# Fitting a nanobody to inositol-phosphate phosphatase

How can a binder cover an oily patch while accommodating the charges around it? This site on inositol-phosphate phosphatase mixes nonpolar side chains on helices and loops with arginines and acidic residues. Shielding the former from water is generally favorable, whereas burying the latter without a partner is costly.

Target sequence: MDMVQLEEEGIGYRDLSKALVLTEIGPKRDPATLKLFLSNMERLLHAKAHGVRVIGSSTLALCHLASGAADAYYQFGLHCWDLAAATVIIREAGGIVMDTSGGPLDLMSCRVVAAGTREMATLIARALQTINYGRDDEK

Starting nanobody: QVQLVESGGGLVQPGGSLRLSCAASRSTLDFFAMGWYRQAPGKERESVASHVIGTPSDYADSVKGRFTISRDNAKNTVYLQMNSLKPEDTAVYYCTTLLYGSGRASWGQGTQVTVSS

Computed backbone of the complex, before any changes:
Amino acid sequence: MDMVQLEEEGIGYRDLSKALVLTEIGPKRDPATLKLFLSNMERLLHAKAHGVRVIGSSTLALCHLASGAADAYYQFGLHCWDLAAATVIIREAGGIVMDTSGGPLDLMSCRVVAAGTREMATLIARALQTINYGRDDEK
Amino acid sequence: QVQLVESGGGLVQPGGSLRLSCAASRSTLDFFAMGWYRQAPGKERESVASHVIGTPSDYADSVKGRFTISRDNAKNTVYLQMNSLKPEDTAVYYCTTLLYGSGRASWGQGTQVTVSS
């Protein structure tokens, strides 16, 4: 098996490998925002995600990720208190939390990616288009 | 709602150090998360450091290894230790906190840091 010999391929060339990805619909429902939400689901499926699932509860979705029942989570339009809670849940389970840009956690950004590994979180972040909900430290 | 007051800013030479403090007005509250942000003239506000209790701290790449966020629970104070300061660190620095159960973040008025020879 050549999987142990991935030095030249890196994570930049890997697809989502049938990952189950969880997300939640944000509070903005205007047509442009919904189009971006649906486009993100399509982008992940095109990258070979097994599925993109909306449970209707971010807390339950994060618990599924923490237990290993899902592989990744992303959300736009969550406030800093939800982002902080997600960080505790996922990091205590040994997972990764980052900004959707692929950069370090930004508590006020209203966006998040979480996964069981940094590779998966990075792949998710690269696939996503940003949905702009503003920031909690503005207005 | 908690009032936050940042302090410890000032003028410092390149290579110097400063420690910023962020004091909360209510001493009986537990911080759930805390952060330091900065804004330089003509630039957008950027996250410098953040910490969610019980997890490792996060740092902007530009300050990693030079800045450290910490807190003193007994004093309800958050700190930012800034070492090896550079002119590009010049900015107004803001502290934010999130308390358990509050549903709102708090932030202060900021403290000026100027790194210049």

Residues are numbered sequentially along each chain, not by an antibody scheme. All structures and binding changes here are computational predictions, not experimental observations. Each candidate carries one mutation in the nanobody and is compared with the current lead, initially the starting design.

## Candidate 1: V52Y

The binder's Val52, in CDR2, rests against target Ala84, Thr87 and Leu107. How does a large aromatic fare here?

Prediction: It underperforms badly in silico, and no reliable binding arrangement emerges. Tyrosine is probably too bulky for the space between helix and loop.

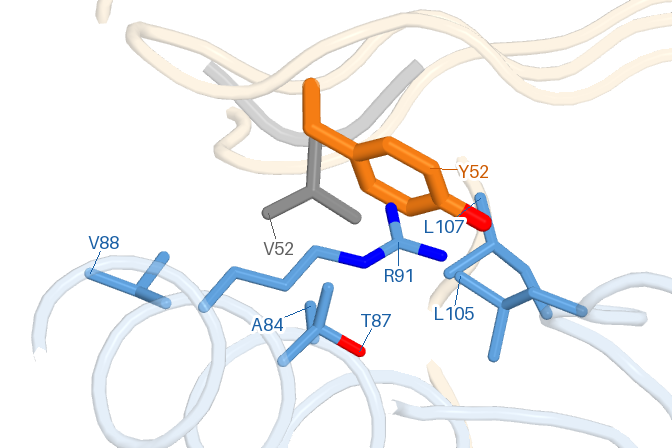
V52Y is overlaid on the lead's pose near target Ala84, Thr87 and Leu107, with the old side chain gray, the new one orange and target residues blue. In every panel, a dashed line is a polar contact in that particular model; the discussion ignores those that don't recur across predictions.

## Candidate 2: T96S

Binder Thr96, in CDR3, lies against target Met108. What happens when its methyl group is removed?

Prediction: The candidate underperforms by a wide margin in silico, with its placement uncertain. The methyl may supply useful nonpolar contact with methionine.

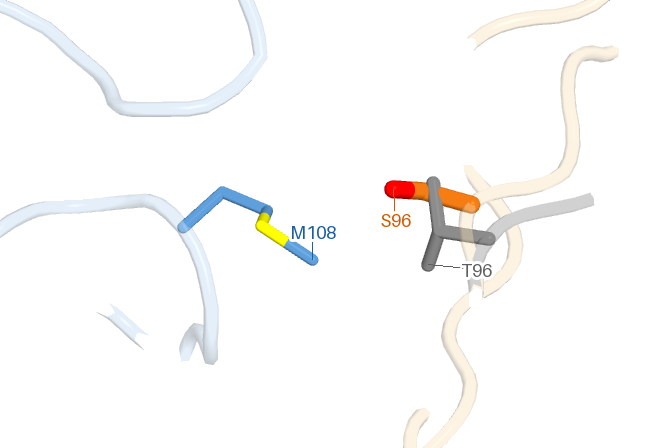
T96S is shown beside target Met108.

## Candidate 3: V52L

Binder Val52 meets target Ala84, Thr87 and Leu107. What does one more carbon do?

Prediction: Leucine underperforms in silico. It keeps those neighbors and reaches target Val88, but binder Thr55 and Pro56 lose their hydrogen bonds to target Arg91, and binder Ser50 leaves Leu107. The longer side chain may nudge CDR2 out of position.

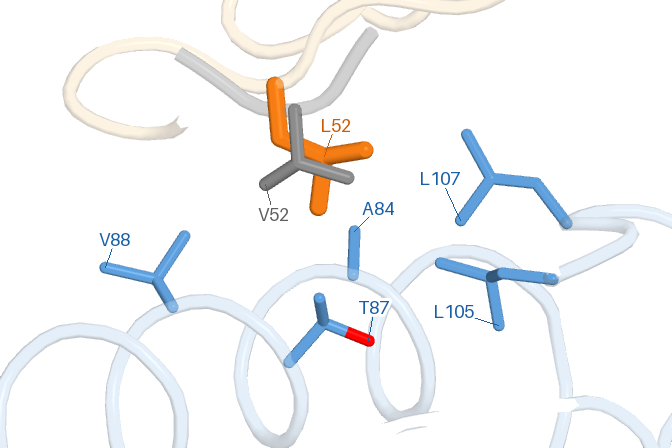
V52L is shown among target Ala84, Thr87, Val88 and Leu107.

## Candidate 4: T96N

How does an amide compare with binder Thr96 against target Met108?

Prediction: In silico, asparagine underperforms heavily, and the model cannot settle on a complex. Like serine, it probably offers methionine too little nonpolar surface.

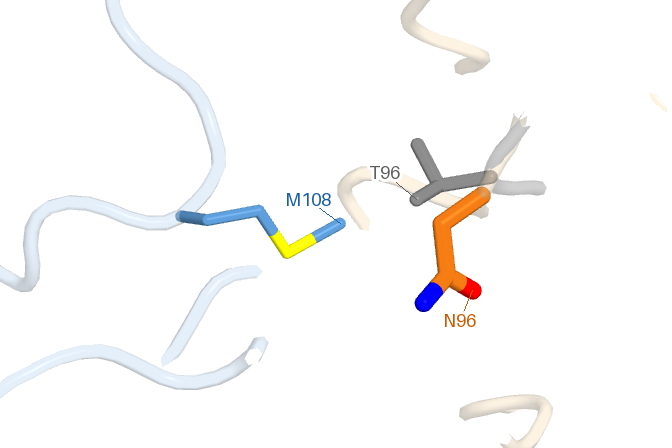
N96 of the T96N variant is overlaid on the lead's pose beside target Met108.

## Candidate 5: F32N

Binder Phe32, in CDR1, covers target Ala84, Ala85 and Val88. What follows from a smaller, polar replacement?

Prediction: This candidate underperforms in silico. Asn32 only grazes Ala84, although binder Trp107 gains contact with target Lys139. An amide seems poorly suited to this nonpolar helix face.

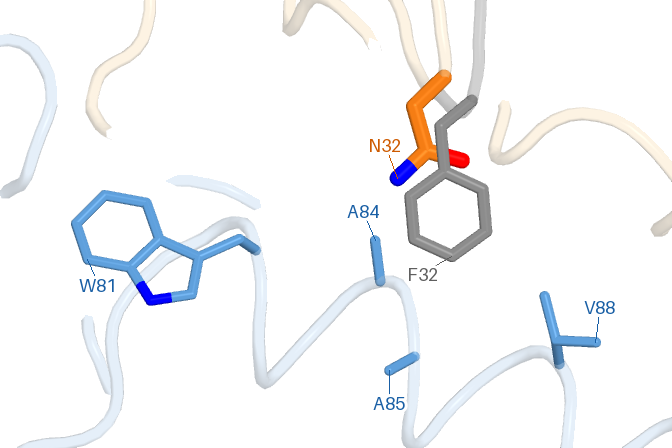
F32N is shown near target Ala84, Ala85 and Val88.

## Candidate 6: L98F

In CDR3, binder Leu98 nestles against target Cys80 and Trp81. How does an aromatic ring compare?

Prediction: Phenylalanine underperforms sharply in silico and yields no dependable pose. Both residues are hydrophobic, so size or shape is the likelier problem.

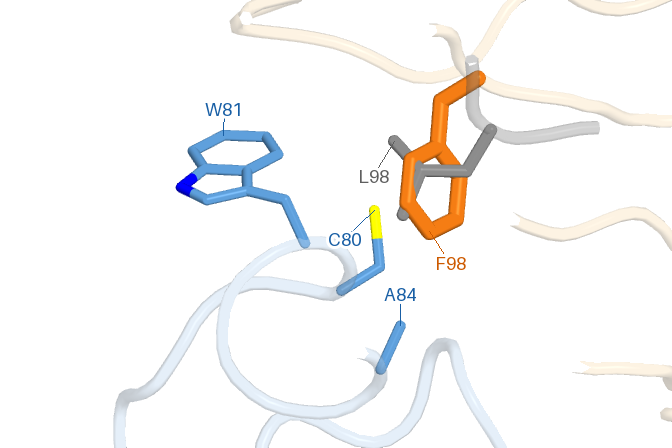
L98F is shown near target Cys80, Trp81 and Ala84.

## Candidate 7: L98Y

What if a ring bearing a hydroxyl replaces binder Leu98 beside target Cys80 and Trp81?

Prediction: It too underperforms greatly in silico, leaving the docking uncertain. Together, the two aromatics suggest that a rigid, flat ring fits this spot poorly.

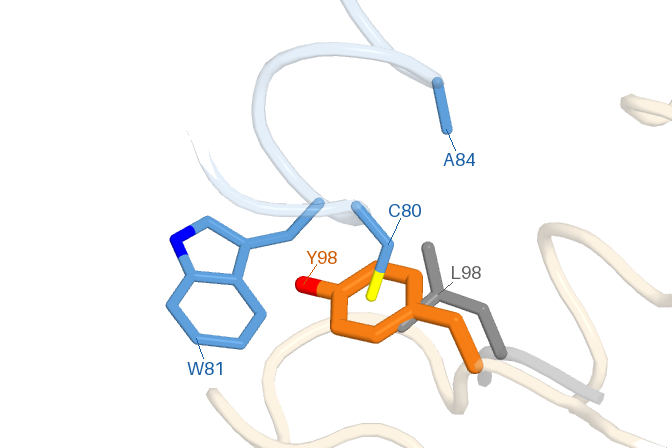
L98Y is shown near target Cys80, Trp81 and Ala84.

## Candidate 8: F32L

Binder Phe32 spans target Ala84, Ala85 and Val88. What does a smaller hydrocarbon side chain do?

Prediction: F32L outperforms the starting design in silico and becomes the current lead. Leu32 retains only the Ala84 contact, so added coverage cannot explain the gain. Leucine may sit more comfortably than the ring while staying nonpolar, unlike asparagine.

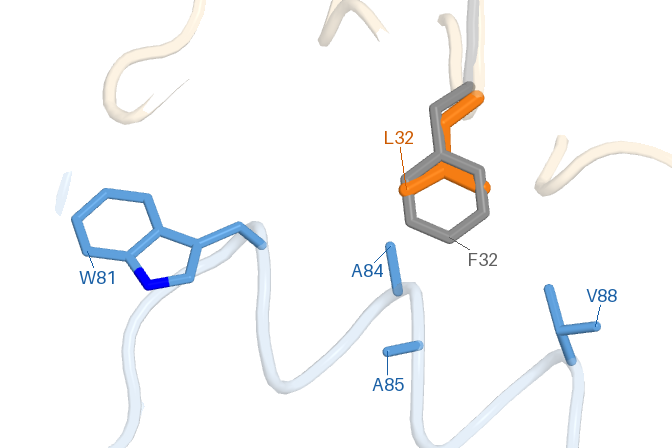
F32L is shown near target Ala84, Ala85 and Val88.

## Candidate 9: D58N

Binder Asp58, in CDR2, forms a salt bridge with target Arg91 and touches target Leu105. What happens with a neutral side chain of similar shape?

Prediction: The candidate underperforms severely in silico, without a trustworthy pose. Since the shape hardly changes, losing the charge that pairs with Arg91 is the likely cause.

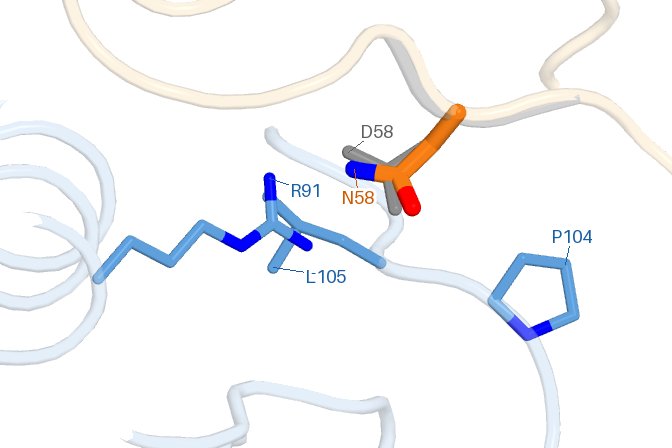
D58N is overlaid on the lead's pose near target Arg91, Pro104 and Leu105.

## Candidate 10: L32D

The current lead's Leu32 contacts target Ala84. How does a negative charge fare there?

Prediction: Aspartate underperforms by a large margin in silico. It makes no lasting target contact, while binder Ser50 loses target Leu107 and binder Trp107 loses target Met108. A carboxylate probably gives up water here without gaining a partner.

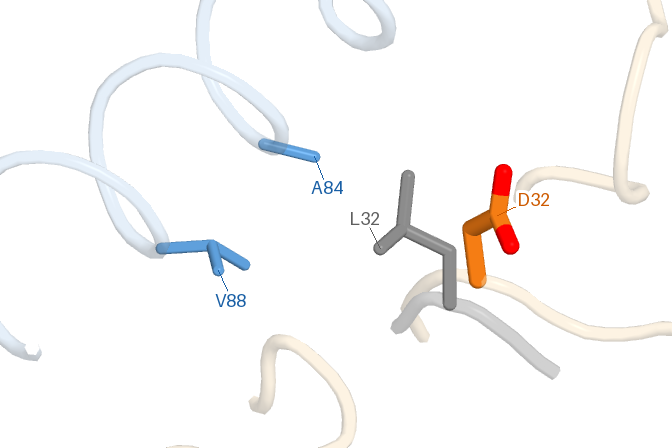
L32D is shown near target Ala84 and Val88.

## Candidate 11: T96Q

In the current lead, binder Thr96 only brushes target Met108. What does a longer polar side chain do?

Prediction: In silico, glutamine underperforms markedly, with no convincing complex. Three polar replacements have now lost ground, suggesting that length cannot make up for mismatched chemistry.

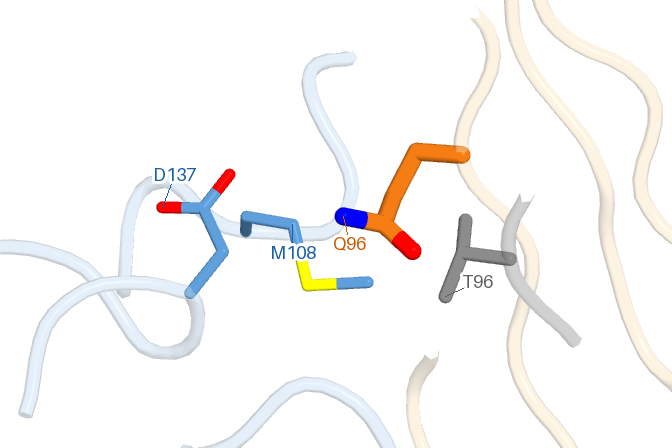
T96Q is shown near target Met108 and Asp137.

## Candidate 12: D58I

Binder Asp58 pairs with target Arg91 and lies against target Leu105. How does a branched hydrocarbon compare?

Prediction: It underperforms strongly in silico, and its position on the target is unresolved. Isoleucine could suit Leu105 but cannot supply the salt bridge, which appears to matter more.

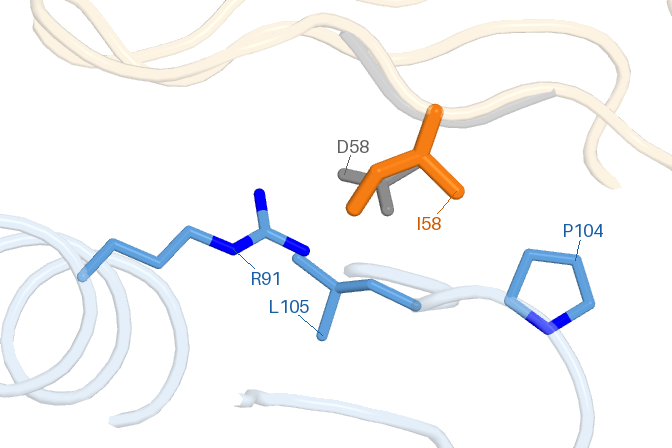
D58I is overlaid on the lead's pose near target Arg91, Pro104 and Leu105.

## Candidate 13: D58Y

What if tyrosine takes the place of binder Asp58, next to target Arg91 and Leu105?

Prediction: Tyrosine underperforms drastically in silico, also without a reliable pose. Its ring and hydroxyl can in principle interact with arginine, but all three substitutions point to a need for negative charge.

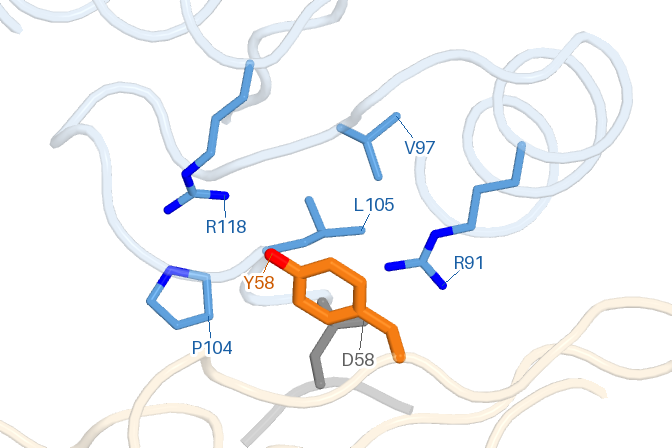
D58Y is shown with target Arg91, Pro104 and Leu105.

## Candidate 14: R104F

Binder Arg104, in CDR3, makes only glancing contact with target Trp81. What comes of swapping its charge for a ring?

Prediction: The candidate underperforms substantially in silico. Phe104 touches Trp81 just as lightly, so the contacts do not explain the large drop.

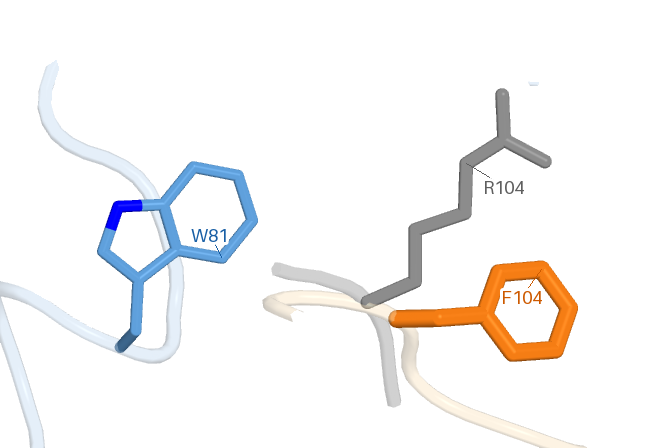
R104F is shown near target Trp81.

## Candidate 15: G103R

Binder Gly103, also in CDR3, just skims target Trp81. What does adding a long, positive side chain do?

Prediction: G103R outperforms the current lead in silico and replaces it, carrying F32L along. Arg103 now lies against Trp81. Arginine's carbon chain and flat, charged tip both suit a tryptophan ring, which plausibly accounts for the gain.

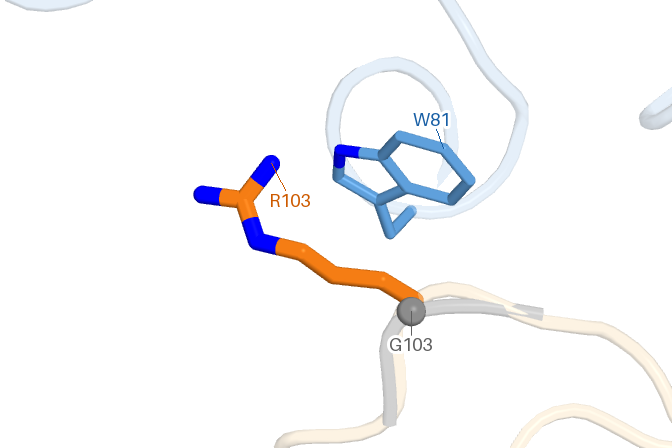
G103R is shown beside target Trp81.

## Candidate 16: T55K

Binder Thr55, in CDR2, touches target Arg91 and hydrogen-bonds to it. How does lysine fare in its place?

Prediction: It underperforms steeply in silico, with no well-defined binding mode. Lysine removes the hydroxyl and brings a positive charge near Arg91, and either change could be responsible.

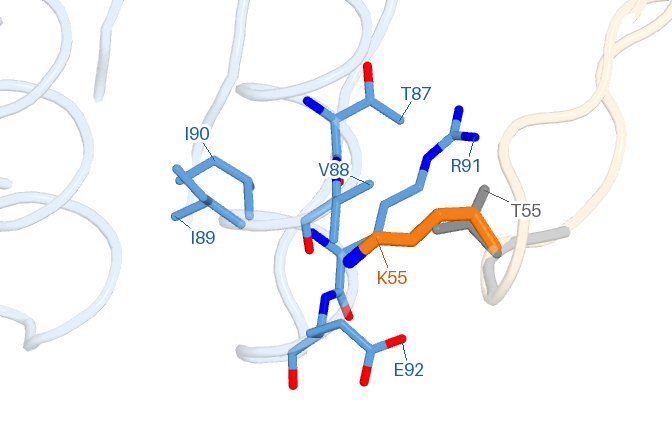
T55K is overlaid on the lead's pose near target Val88, Arg91 and Glu92.

## Candidate 17: T96F

Binder Thr96 still makes only marginal contact with target Met108. What does a large nonpolar ring do here?

Prediction: Phenylalanine outperforms threonine in silico, making this the current lead. Phe96 presses against target Leu107 and Met108. Elsewhere, binder Asp61 gains target Pro104, while binder Ser47 and Ser50 lose target Asp106 and Leu107, respectively. Given the polar replacements' results, hydrophobic coverage is the likely benefit.

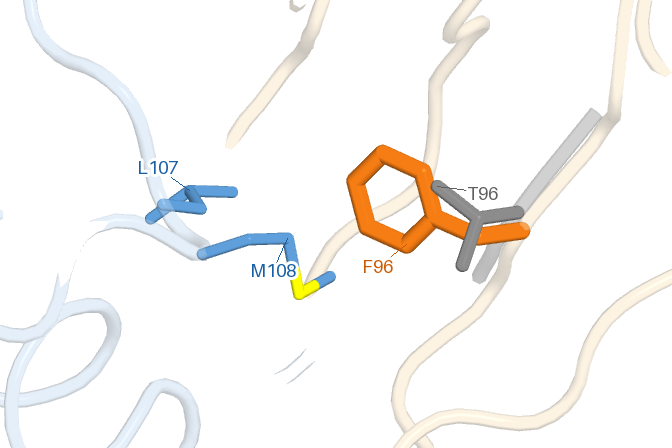
T96F is shown beside target Leu107 and Met108.

## The resulting design

The best design overall carries F32L/T96F/G103R. It far outperforms the starting nanobody in silico, and its interface is predicted with confidence.

Final sequence: QVQLVESGGGLVQPGGSLRLSCAASRSTLDFLAMGWYRQAPGKERESVASHVIGTPSDYADSVKGRFTISRDNAKNTVYLQMNSLKPEDTAVYYCFTLLYGSRRASWGQGTQVTVSS

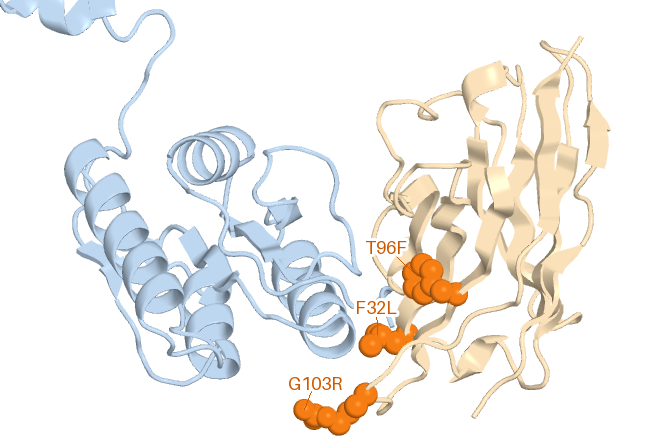
The whole final complex has the target in pale blue, the binder in pale orange and the side chains changed by F32L/T96F/G103R as orange spheres.

## What this target wants from a binder

The predictions favor nonpolar side chains sized to each spot. Binder position 96 benefits from phenylalanine against target Leu107 and Met108, whereas serine, asparagine and glutamine do poorly. On the helical part of the site, smaller hydrocarbons are preferred: binder Leu32 at Ala84, binder Val52 among Ala84, Thr87 and Leu107, and binder Leu98 at Cys80 and Trp81. The results argue against polar residues at 32, added bulk at 52 and aromatic rings at 98.

Among the polar contacts, the predictions favor keeping binder Asp58 paired with target Arg91, and threonine rather than lysine at nearby binder position 55. Near target Trp81, they favor arginine at binder position 103 and keeping binder Arg104 over phenylalanine, though the latter preference is unexplained. Binder Tyr37 also hydrogen-bonds to target Asp106 and the backbone of Leu107 and Met108 in the final model, but no mutation tests its importance.